# Side-chain changes in a minibinder against a DUF6265 protein

The target was a DUF6265 domain-containing protein from Caulobacterales.

Target sequence: MLALFLALQAAPAPAIDQAAFLAGCWRQDRPNGVVEERWLAPGGGMMLGMSRTVRDGKVRTFEFTRIQEIDGRLTFFATPSNQAPAAFPLKNAAPGELVFENPAHDFPQRVIYKSQGKDGLIGRIEGEIGGKARSVDFPYKRCSGAD

Starting binder sequence: MAPDRATSDRLLTLLEERLERIKRSEDLNPFLRVYRSAKSVKKRYPGAVDEERVNDILNRAFDALIDRGLQKAGPPEDDQ

The predicted pose of the binder on its target:
């Protein structure tokens, strides 16, 4: 009797679920533009994303992204509009926080996402330029009614 | 007074002058060109570049790129 119940143990939760807080629509309003970022919900060990920057009524940049589990470790991939893809393996994770790092990348070396409650998200890129520590924040709010 | 240092110093002066000339441009492309050029000078003249000046040029161009919509993957790499 007892041994039969042990054979029905559930599989471990997928590592991609650590990134599930990113799912949905995110928007940063700027004085003369907007940055938008969207992520599909987790599926098959992956999340797909995209971002677009509009300034003065024109698209300035866009980027396709994904977070994918590789050998049990999440990796952030960025494919900017005019560059080869860049990869940032997960360095650290906590509830509502992911730090991806590639120390060999020129800039950034780190891509960071941190939840700011249910309707807030900070994206951040960090690194060094010319011996000086630099960072850029993307303080997002969740997009309302636009799914 | 090495010839490579004299050449790299002249190139940095041109880039500093370019930054001043374009400082009011709304377009990010002139700043990308300065950023890429400064990185090229650093690569082409190893050990023969004024590191303080080239790093200052890189950071000034980077500031302008942030203001104009830098992507998460950082400054785009240009072909030479």
């Amino acid at each position: 009797m007892l041994a039969l119940f042990l054979a029905l143990q559930a599989a471990p939760a997928p590592a991609i679920d650590q990134a599930a807080f990113l799912a949905g629509c995110w928007r940063q309003d700027r004085p003369n533009g907007v940055v938008e970022e969207r992520w599909l919900a987790p599926g098959g060990g992956m999340m797909l994303g995209m971002s677009r920057t509009v300034r003065d009524g024109k698209v300035r940049t866009f980027e396709f992204t994904r977070i994918q589990e590789i050998d049990g470790r999440l990796t952030f991939f960025a494919t900017p509009s005019n560059q080869a893809p860049a990869a940032f393996p997960l360095k650290n994770a906590a509830p509502g926080e992911l730090v991806f790092e590639n120390p060999a990348h020129d800039f950034p070396q780190r891509v960071i996402y941190k939840s700011q409650g249910k309707d807030g998200l900070i994206g951040r890129i960090e690194g060094e330029i010319g011996g000086k520590a630099r960072s850029v924040d993307f303080p997002y709010k969740r997009c309302s009614g636009a799914d | 007074m090495a010839p490579d240092r004299a050449t790299s110093d002249r190139l940095l002066t041109l880039l500093e002058e370019r930054l001043e000339r374009i400082k009011r441009s709304e377009d990010l492309n002139p700043f990308l060109r300065v950023y890429r050029s400064a990185k090229s000078v650093k690569k082409r003249y190893p050990g023969a570049v004024d590191e303080e000046r080239v790093n200052d040029i890189l950071n000034r161009a980077f500031d302008a790129l942030i203001d104009r919509g830098l992507q998460k993957a950082g400054p785009p790499e240009d072909d030479q």

All structures and binding outcomes described here were computed, and none was tested by experiment.

1. The first step, P75I, replaced a binder loop proline that lay against target Phe107. The predicted effect on binding was favorable, and the variant became the parent sequence. Ile75 formed a backbone-to-backbone hydrogen bond with Phe107, which also gained a contact from binder Leu70. Proline lacks an amide hydrogen and restricts the main chain, so freeing the backbone to pair with the target probably supplied part of the gain.

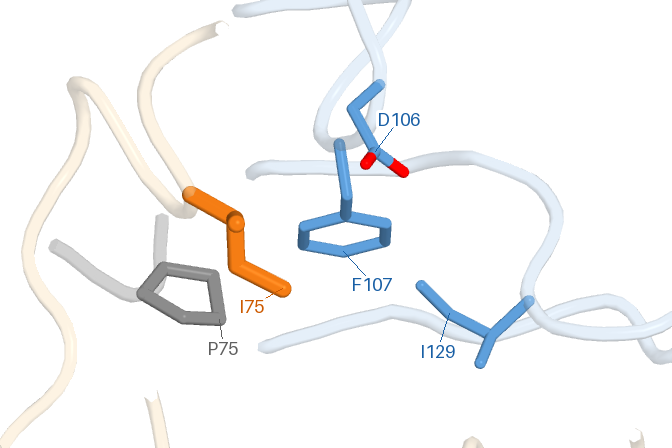
P75I, with the old side chain in gray, the new one in orange, and target Asp106, Phe107 and Ile129 in blue. Throughout, dashed lines are the polar contacts of just the one model drawn; the description keeps to bonds found in a majority of the models.

2. F62Y added a hydroxyl to a ring in the binder's third helix that touched target Phe107, Ile129 and Arg134. Owing to this change, the complex was predicted to weaken, and Phe62 was retained. Tyrosine reached the same residues, so the contacts did not explain the loss, although a hydroxyl may be costly to bury in such largely nonpolar surroundings.

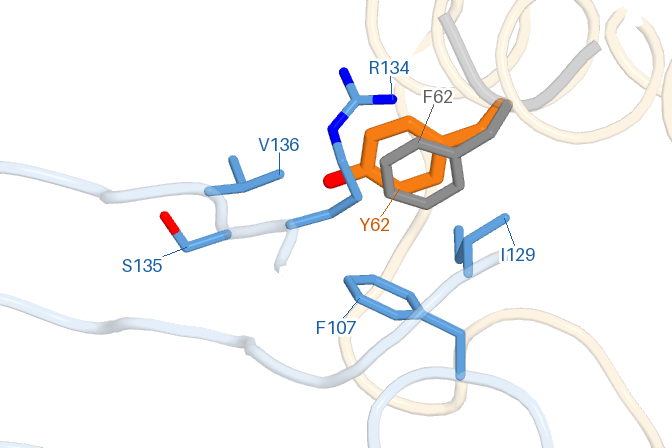
F62Y beside target Phe107, Ile129, Arg134 and Val136.

3. E26A removed a binder loop glutamate that formed a salt bridge with target Arg60. The variant was expected to bind about equally well and was not kept. Ala26 only grazed Arg60, while binder Gln71 gained a hydrogen bond to target Thr53. The salt bridge apparently contributed little, or its loss was offset.

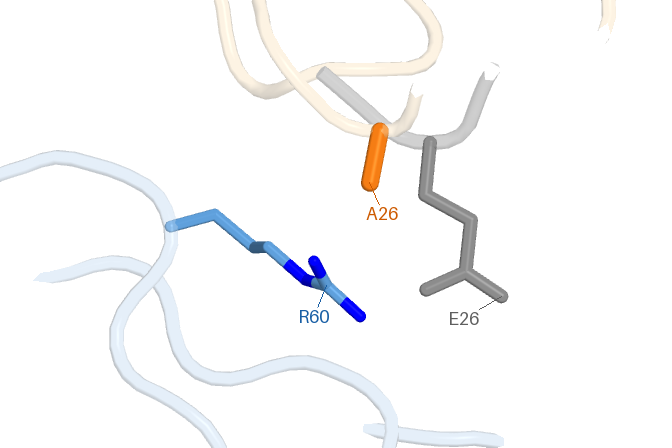
E26A beside target Arg60.

4. L58E placed an acid in the third helix, where leucine had only brushed target Ile129 and Gly130. It made no appreciable difference to predicted binding, and the parent sequence stood. Glu58 hydrogen-bonded to the Gly130 backbone, a gain perhaps cancelled by the cost of drawing a charged group out of water.

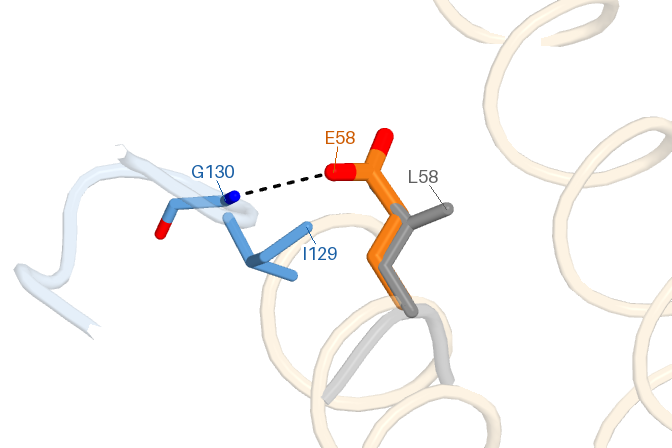
L58E near target Ile129 and Gly130.

5. A73G removed a methyl group from the binder loop, where alanine had touched target Ala78 and Pro80 and bonded through its backbone to target Glu63. The computed effect was favorable, and the change was carried forward. Gly73 kept the Glu63 hydrogen bond and added another to target His105. Glycine's flexibility probably allowed a backbone fit worth more than the lost methyl contacts.

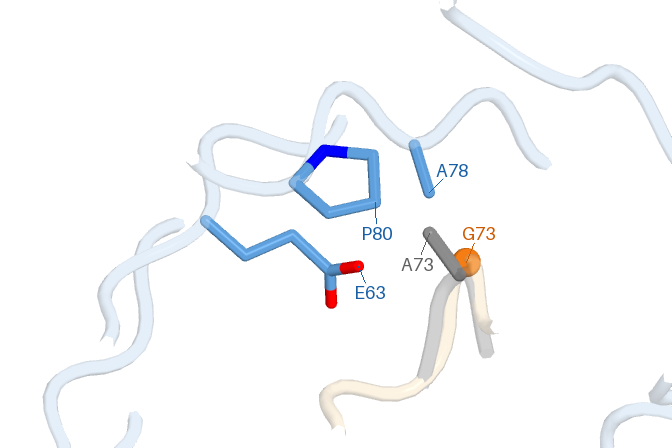
A73G with target Glu63, Ala78 and Pro80.

6. This step combined E26Q and N55M. Binder Glu26 had sat near the similarly charged target Asp56, while Asn55, in the third helix, had rested on target Gly130 and hydrogen-bonded to its backbone. With both changes the modelled complex weakened greatly, and neither was kept. Gln26 bonded to target Arg55 and touched Arg60; Met55 contacted target Gly130 and Lys132 without a hydrogen bond. Binder Asn59 also lost its bond to target Ile129. Methionine may have unsettled the helix against this target loop, but neither change was tested alone.

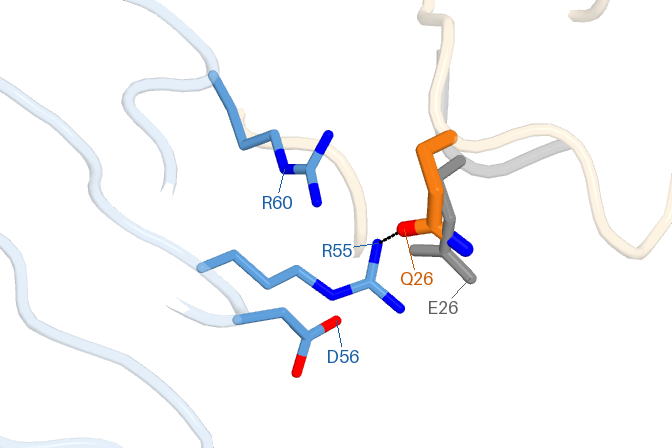
E26Q with target Arg55, Asp56 and Arg60.

7. R68L replaced a third-helix arginine in marginal contact with target Arg60 and Thr61. The variant was predicted to bind about as well as the parent sequence, which was retained. Leu68 only skimmed those residues and target Arg55, suggesting that the charge at this position mattered little.

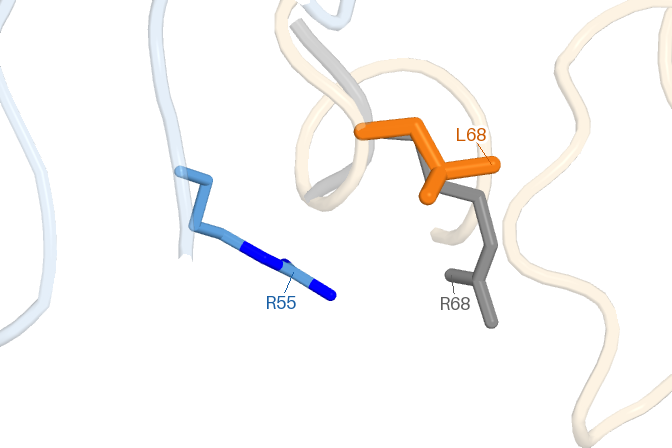
R68L near target Arg55.

8. I75V shortened the binder loop residue whose backbone paired with that of target Phe107. The change made predicted binding weaker, so Ile75 stayed. Valine preserved the hydrogen bond, leaving no clear explanation in the contacts. Isoleucine's extra carbon may have helped to shield or position the paired backbones.

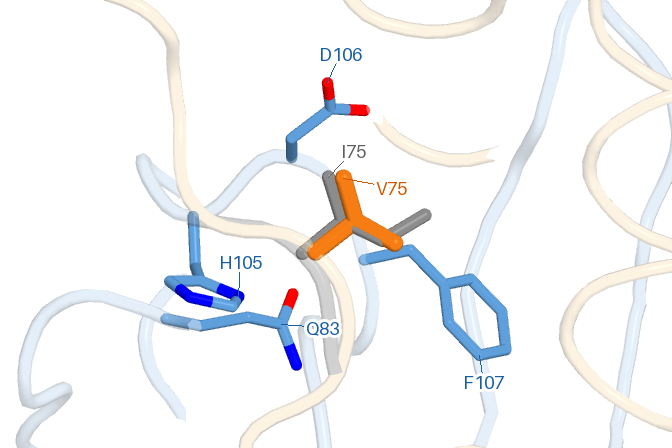
I75V with target Gln83, His105, Asp106 and Phe107.

9. N29L and P76S were introduced together. Asn29, in the binder's second helix, had scarcely reached target Asn82, and Pro76, in the loop, had lightly touched target Gln83, Ala84, His105 and Asp106. The predicted effect was favorable, and both changes entered the parent sequence. Leu29 remained peripheral, whereas Ser76 hydrogen-bonded through its backbone to Gln83 and through its hydroxyl to the Ala84 backbone. Binder Arg36 also gained a bond to Gln83. These polar contacts offered a plausible reason, although the two contributions were not separated.

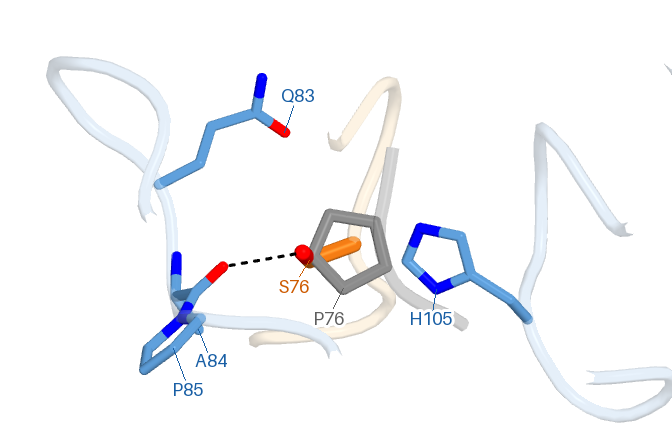
P76S with target Gln83, Ala84, Pro85 and His105.

10. N59W was paired with L70T. Asn59, in the third helix, had touched target Ile129 and hydrogen-bonded to its backbone and to target Arg134; binder loop residue Leu70 had leaned on target Phe107. Owing to the pair, the computed complex weakened sharply, and both were discarded. Trp59 kept the Ile129 bond and spread onto target Gly130 and Lys132 but lost Arg134, while Thr70 left Phe107 for target Val136 and Phe138. Crowding by the indole, poorer coverage of Phe107, or both could have been responsible.

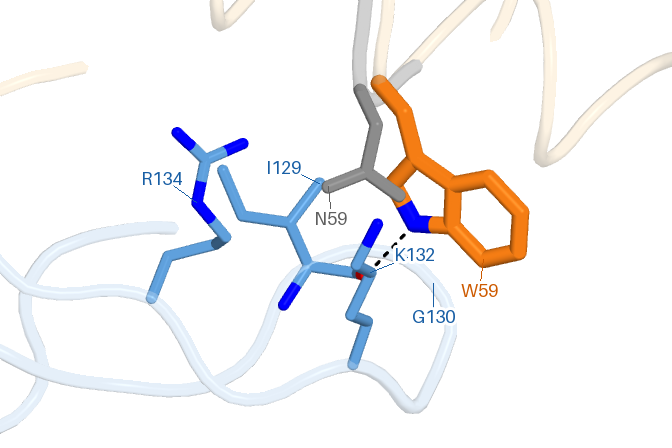
N59W with target Ile129, Gly130, Lys132 and Arg134.

11. S76Y replaced the loop serine that bonded to target Gln83 and Ala84. The variant was expected to bind less well and was dropped. Tyr76 kept the backbone bond to Gln83 and lay against target Pro80 and His105, but the Ala84 bond disappeared, as did the bond from binder Arg36 to Gln83. The large ring probably disturbed a polar arrangement that accommodated serine.

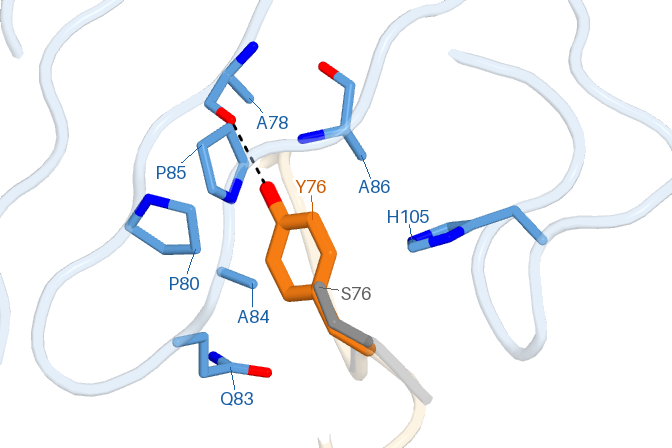
S76Y with target Pro80, Gln83, Ala84 and His105.

12. S40R lengthened a second-helix residue that had no lasting contact with the target. It left predicted binding essentially unchanged and was not adopted. Arg40 found no stable partner either, presumably because the position lay outside the interface.

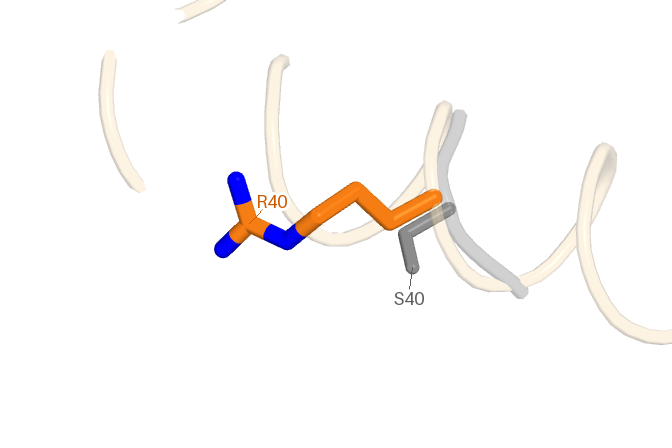
S40R, with no target residue near enough to be drawn.

13. Y35W enlarged a second-helix ring that touched target Asp106 and Ile129 and hydrogen-bonded to the former. The computed effect was neutral, and Tyr35 remained. Trp35 still bonded to Asp106 and touched Ile129, although binder Asn55 lost its bond to target Gly130. The indole NH likely stood in for the tyrosine hydroxyl as a donor.

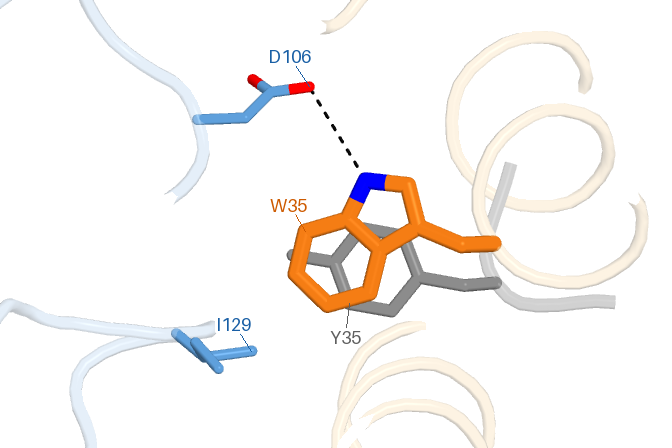
Y35W beside target Asp106 and Ile129.

14. K42N shortened and neutralized a second-helix lysine that only just reached target Gly130. As a result, the modelled complex became much weaker, and the change was rejected. Asn42 made no persistent contact, and the binder shifted on the target, with its Glu26 losing the salt bridge to target Arg60. That bridge had been dispensable in step 3, so the contacts did not account for so large a loss. Lys42 may have supported the binder's shape or orientation indirectly.

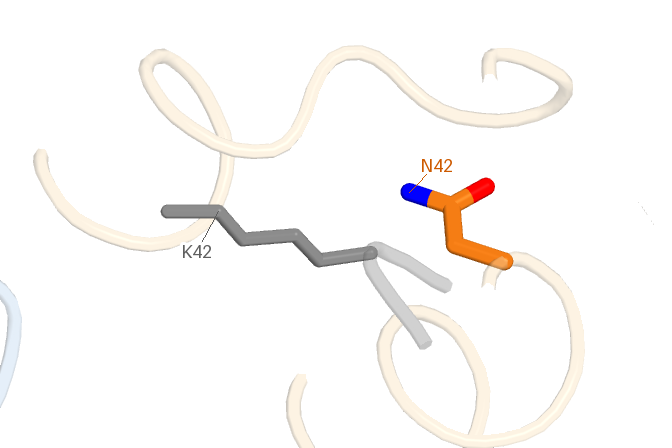
K42N, with the old binder laid onto the new pose and no target residue near enough to be drawn.

15. L28I and P46A altered a second-helix leucine that grazed target Thr61 and a binder loop proline with no regular target partner. The variant was predicted to bind about equally well, and the parent sequence was kept. Ile28 sat more firmly on Thr61, while Ala46 remained unengaged. Binder Ser76 lost its bond to target Ala84, which suggested that this bond alone was not decisive.

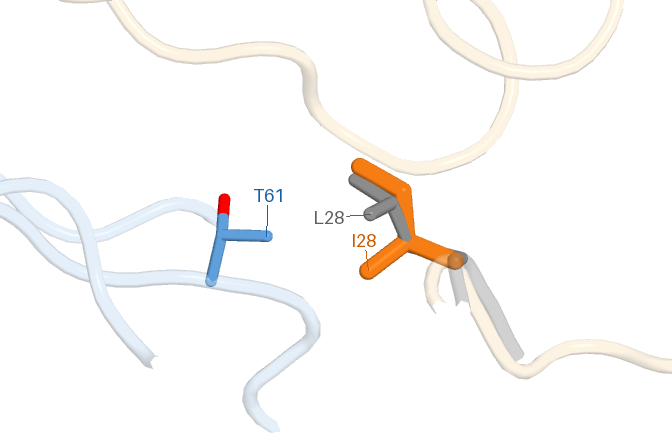
L28I beside target Thr61.

16. Y35F and D63A removed two polar groups. Binder Tyr35 had bonded to target Asp106 and touched Ile129, and Asp63, in the third helix, had formed a salt bridge with target Arg134. The pair made predicted binding weaker and was not retained. Phe35 kept only the Ile129 contact, Ala63 no longer engaged the target, and binder Asn55 and Asn59 lost their bonds to the target backbone. The depleted polar network was the likely cause, though the loss could not be assigned to either change.

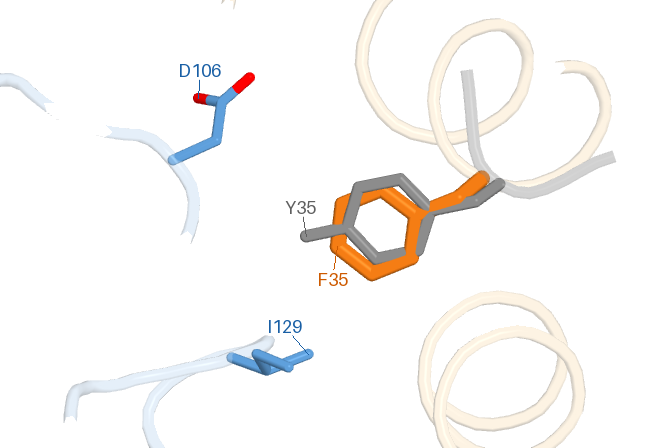
Y35F beside target Asp106 and Ile129.

17. N59H exchanged the third-helix asparagine that bonded to target Arg134 and the Ile129 backbone. The effect on modelled binding was neutral, and Asn59 stayed. His59 preserved both hydrogen bonds and rested against target Ile129, Lys132 and Arg134. Imidazole, like an amide, can both donate and accept, which probably made it an adequate substitute.

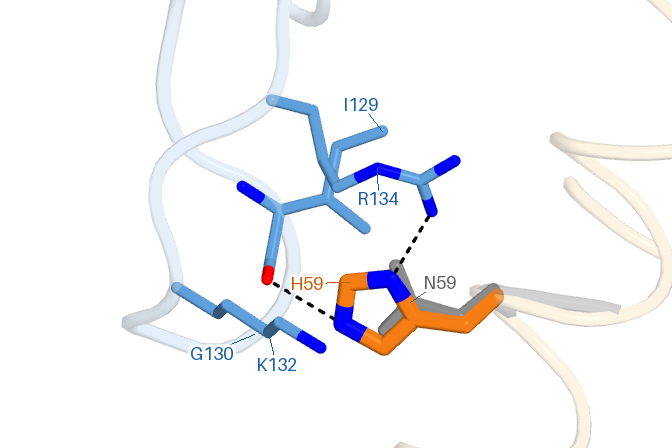
N59H with target Ile129, Gly130, Lys132 and Arg134.

18. N55T replaced the third-helix asparagine that touched target Gly130 and bonded to its backbone. With this change the complex was predicted to hold much as before, and the parent sequence stood. Thr55 reproduced both interactions, suggesting that a small polar side chain sufficed. Elsewhere, binder Asp67 gained a salt bridge to target Arg55, and binder Leu70 left target Phe107.

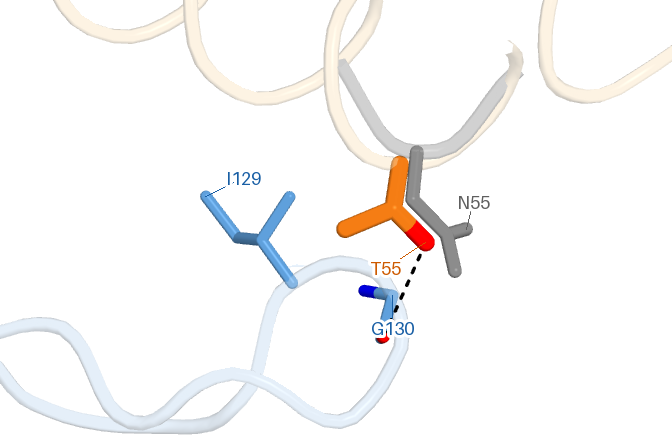
N55T near target Ile129 and Gly130.

The best design arose at step 9 and carried N29L, A73G, P75I and P76S. Its interface was modelled with confidence, and its predicted binding was far better than that of the starting design.

Final binder sequence: MAPDRATSDRLLTLLEERLERIKRSEDLLPFLRVYRSAKSVKKRYPGAVDEERVNDILNRAFDALIDRGLQKGGISEDDQ

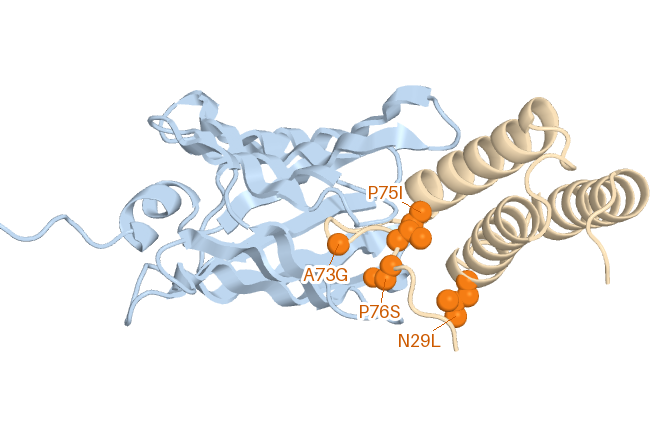
The final complex, with the target in pale blue, the binder in pale orange and side chains that differ from the start as orange spheres.

Overall, the predictions favored a binder loop that hydrogen-bonded to the target through its backbone: glycine at 73 against target Glu63 and His105, isoleucine rather than proline or valine at 75 against Phe107, and a small serine at 76, introduced alongside Leu29, against Gln83. Binder Gln71 and Lys72 were never varied but appeared to anchor this loop, the former bonding to target Ser51, Thr53 and Thr61, and the latter pairing with target Glu37 amid hydrophobic side chains.

On the binder's helices, the predictions favored phenylalanine at 62, an aromatic hydrogen-bond donor at 35, and compact polar residues at 55 and 59. The best design also retained Lys42 and the salt bridges from Lys39 and Asp63 to target Asp106 and Arg134, respectively. Changes to avoid, on the computed evidence, were tyrosine at 62 or 76, asparagine at 42, and the pairs E26Q/N55M, N59W/L70T and Y35F/D63A. Altering the charge at binder position 26, 40, 58 or 68 alone brought no predicted benefit.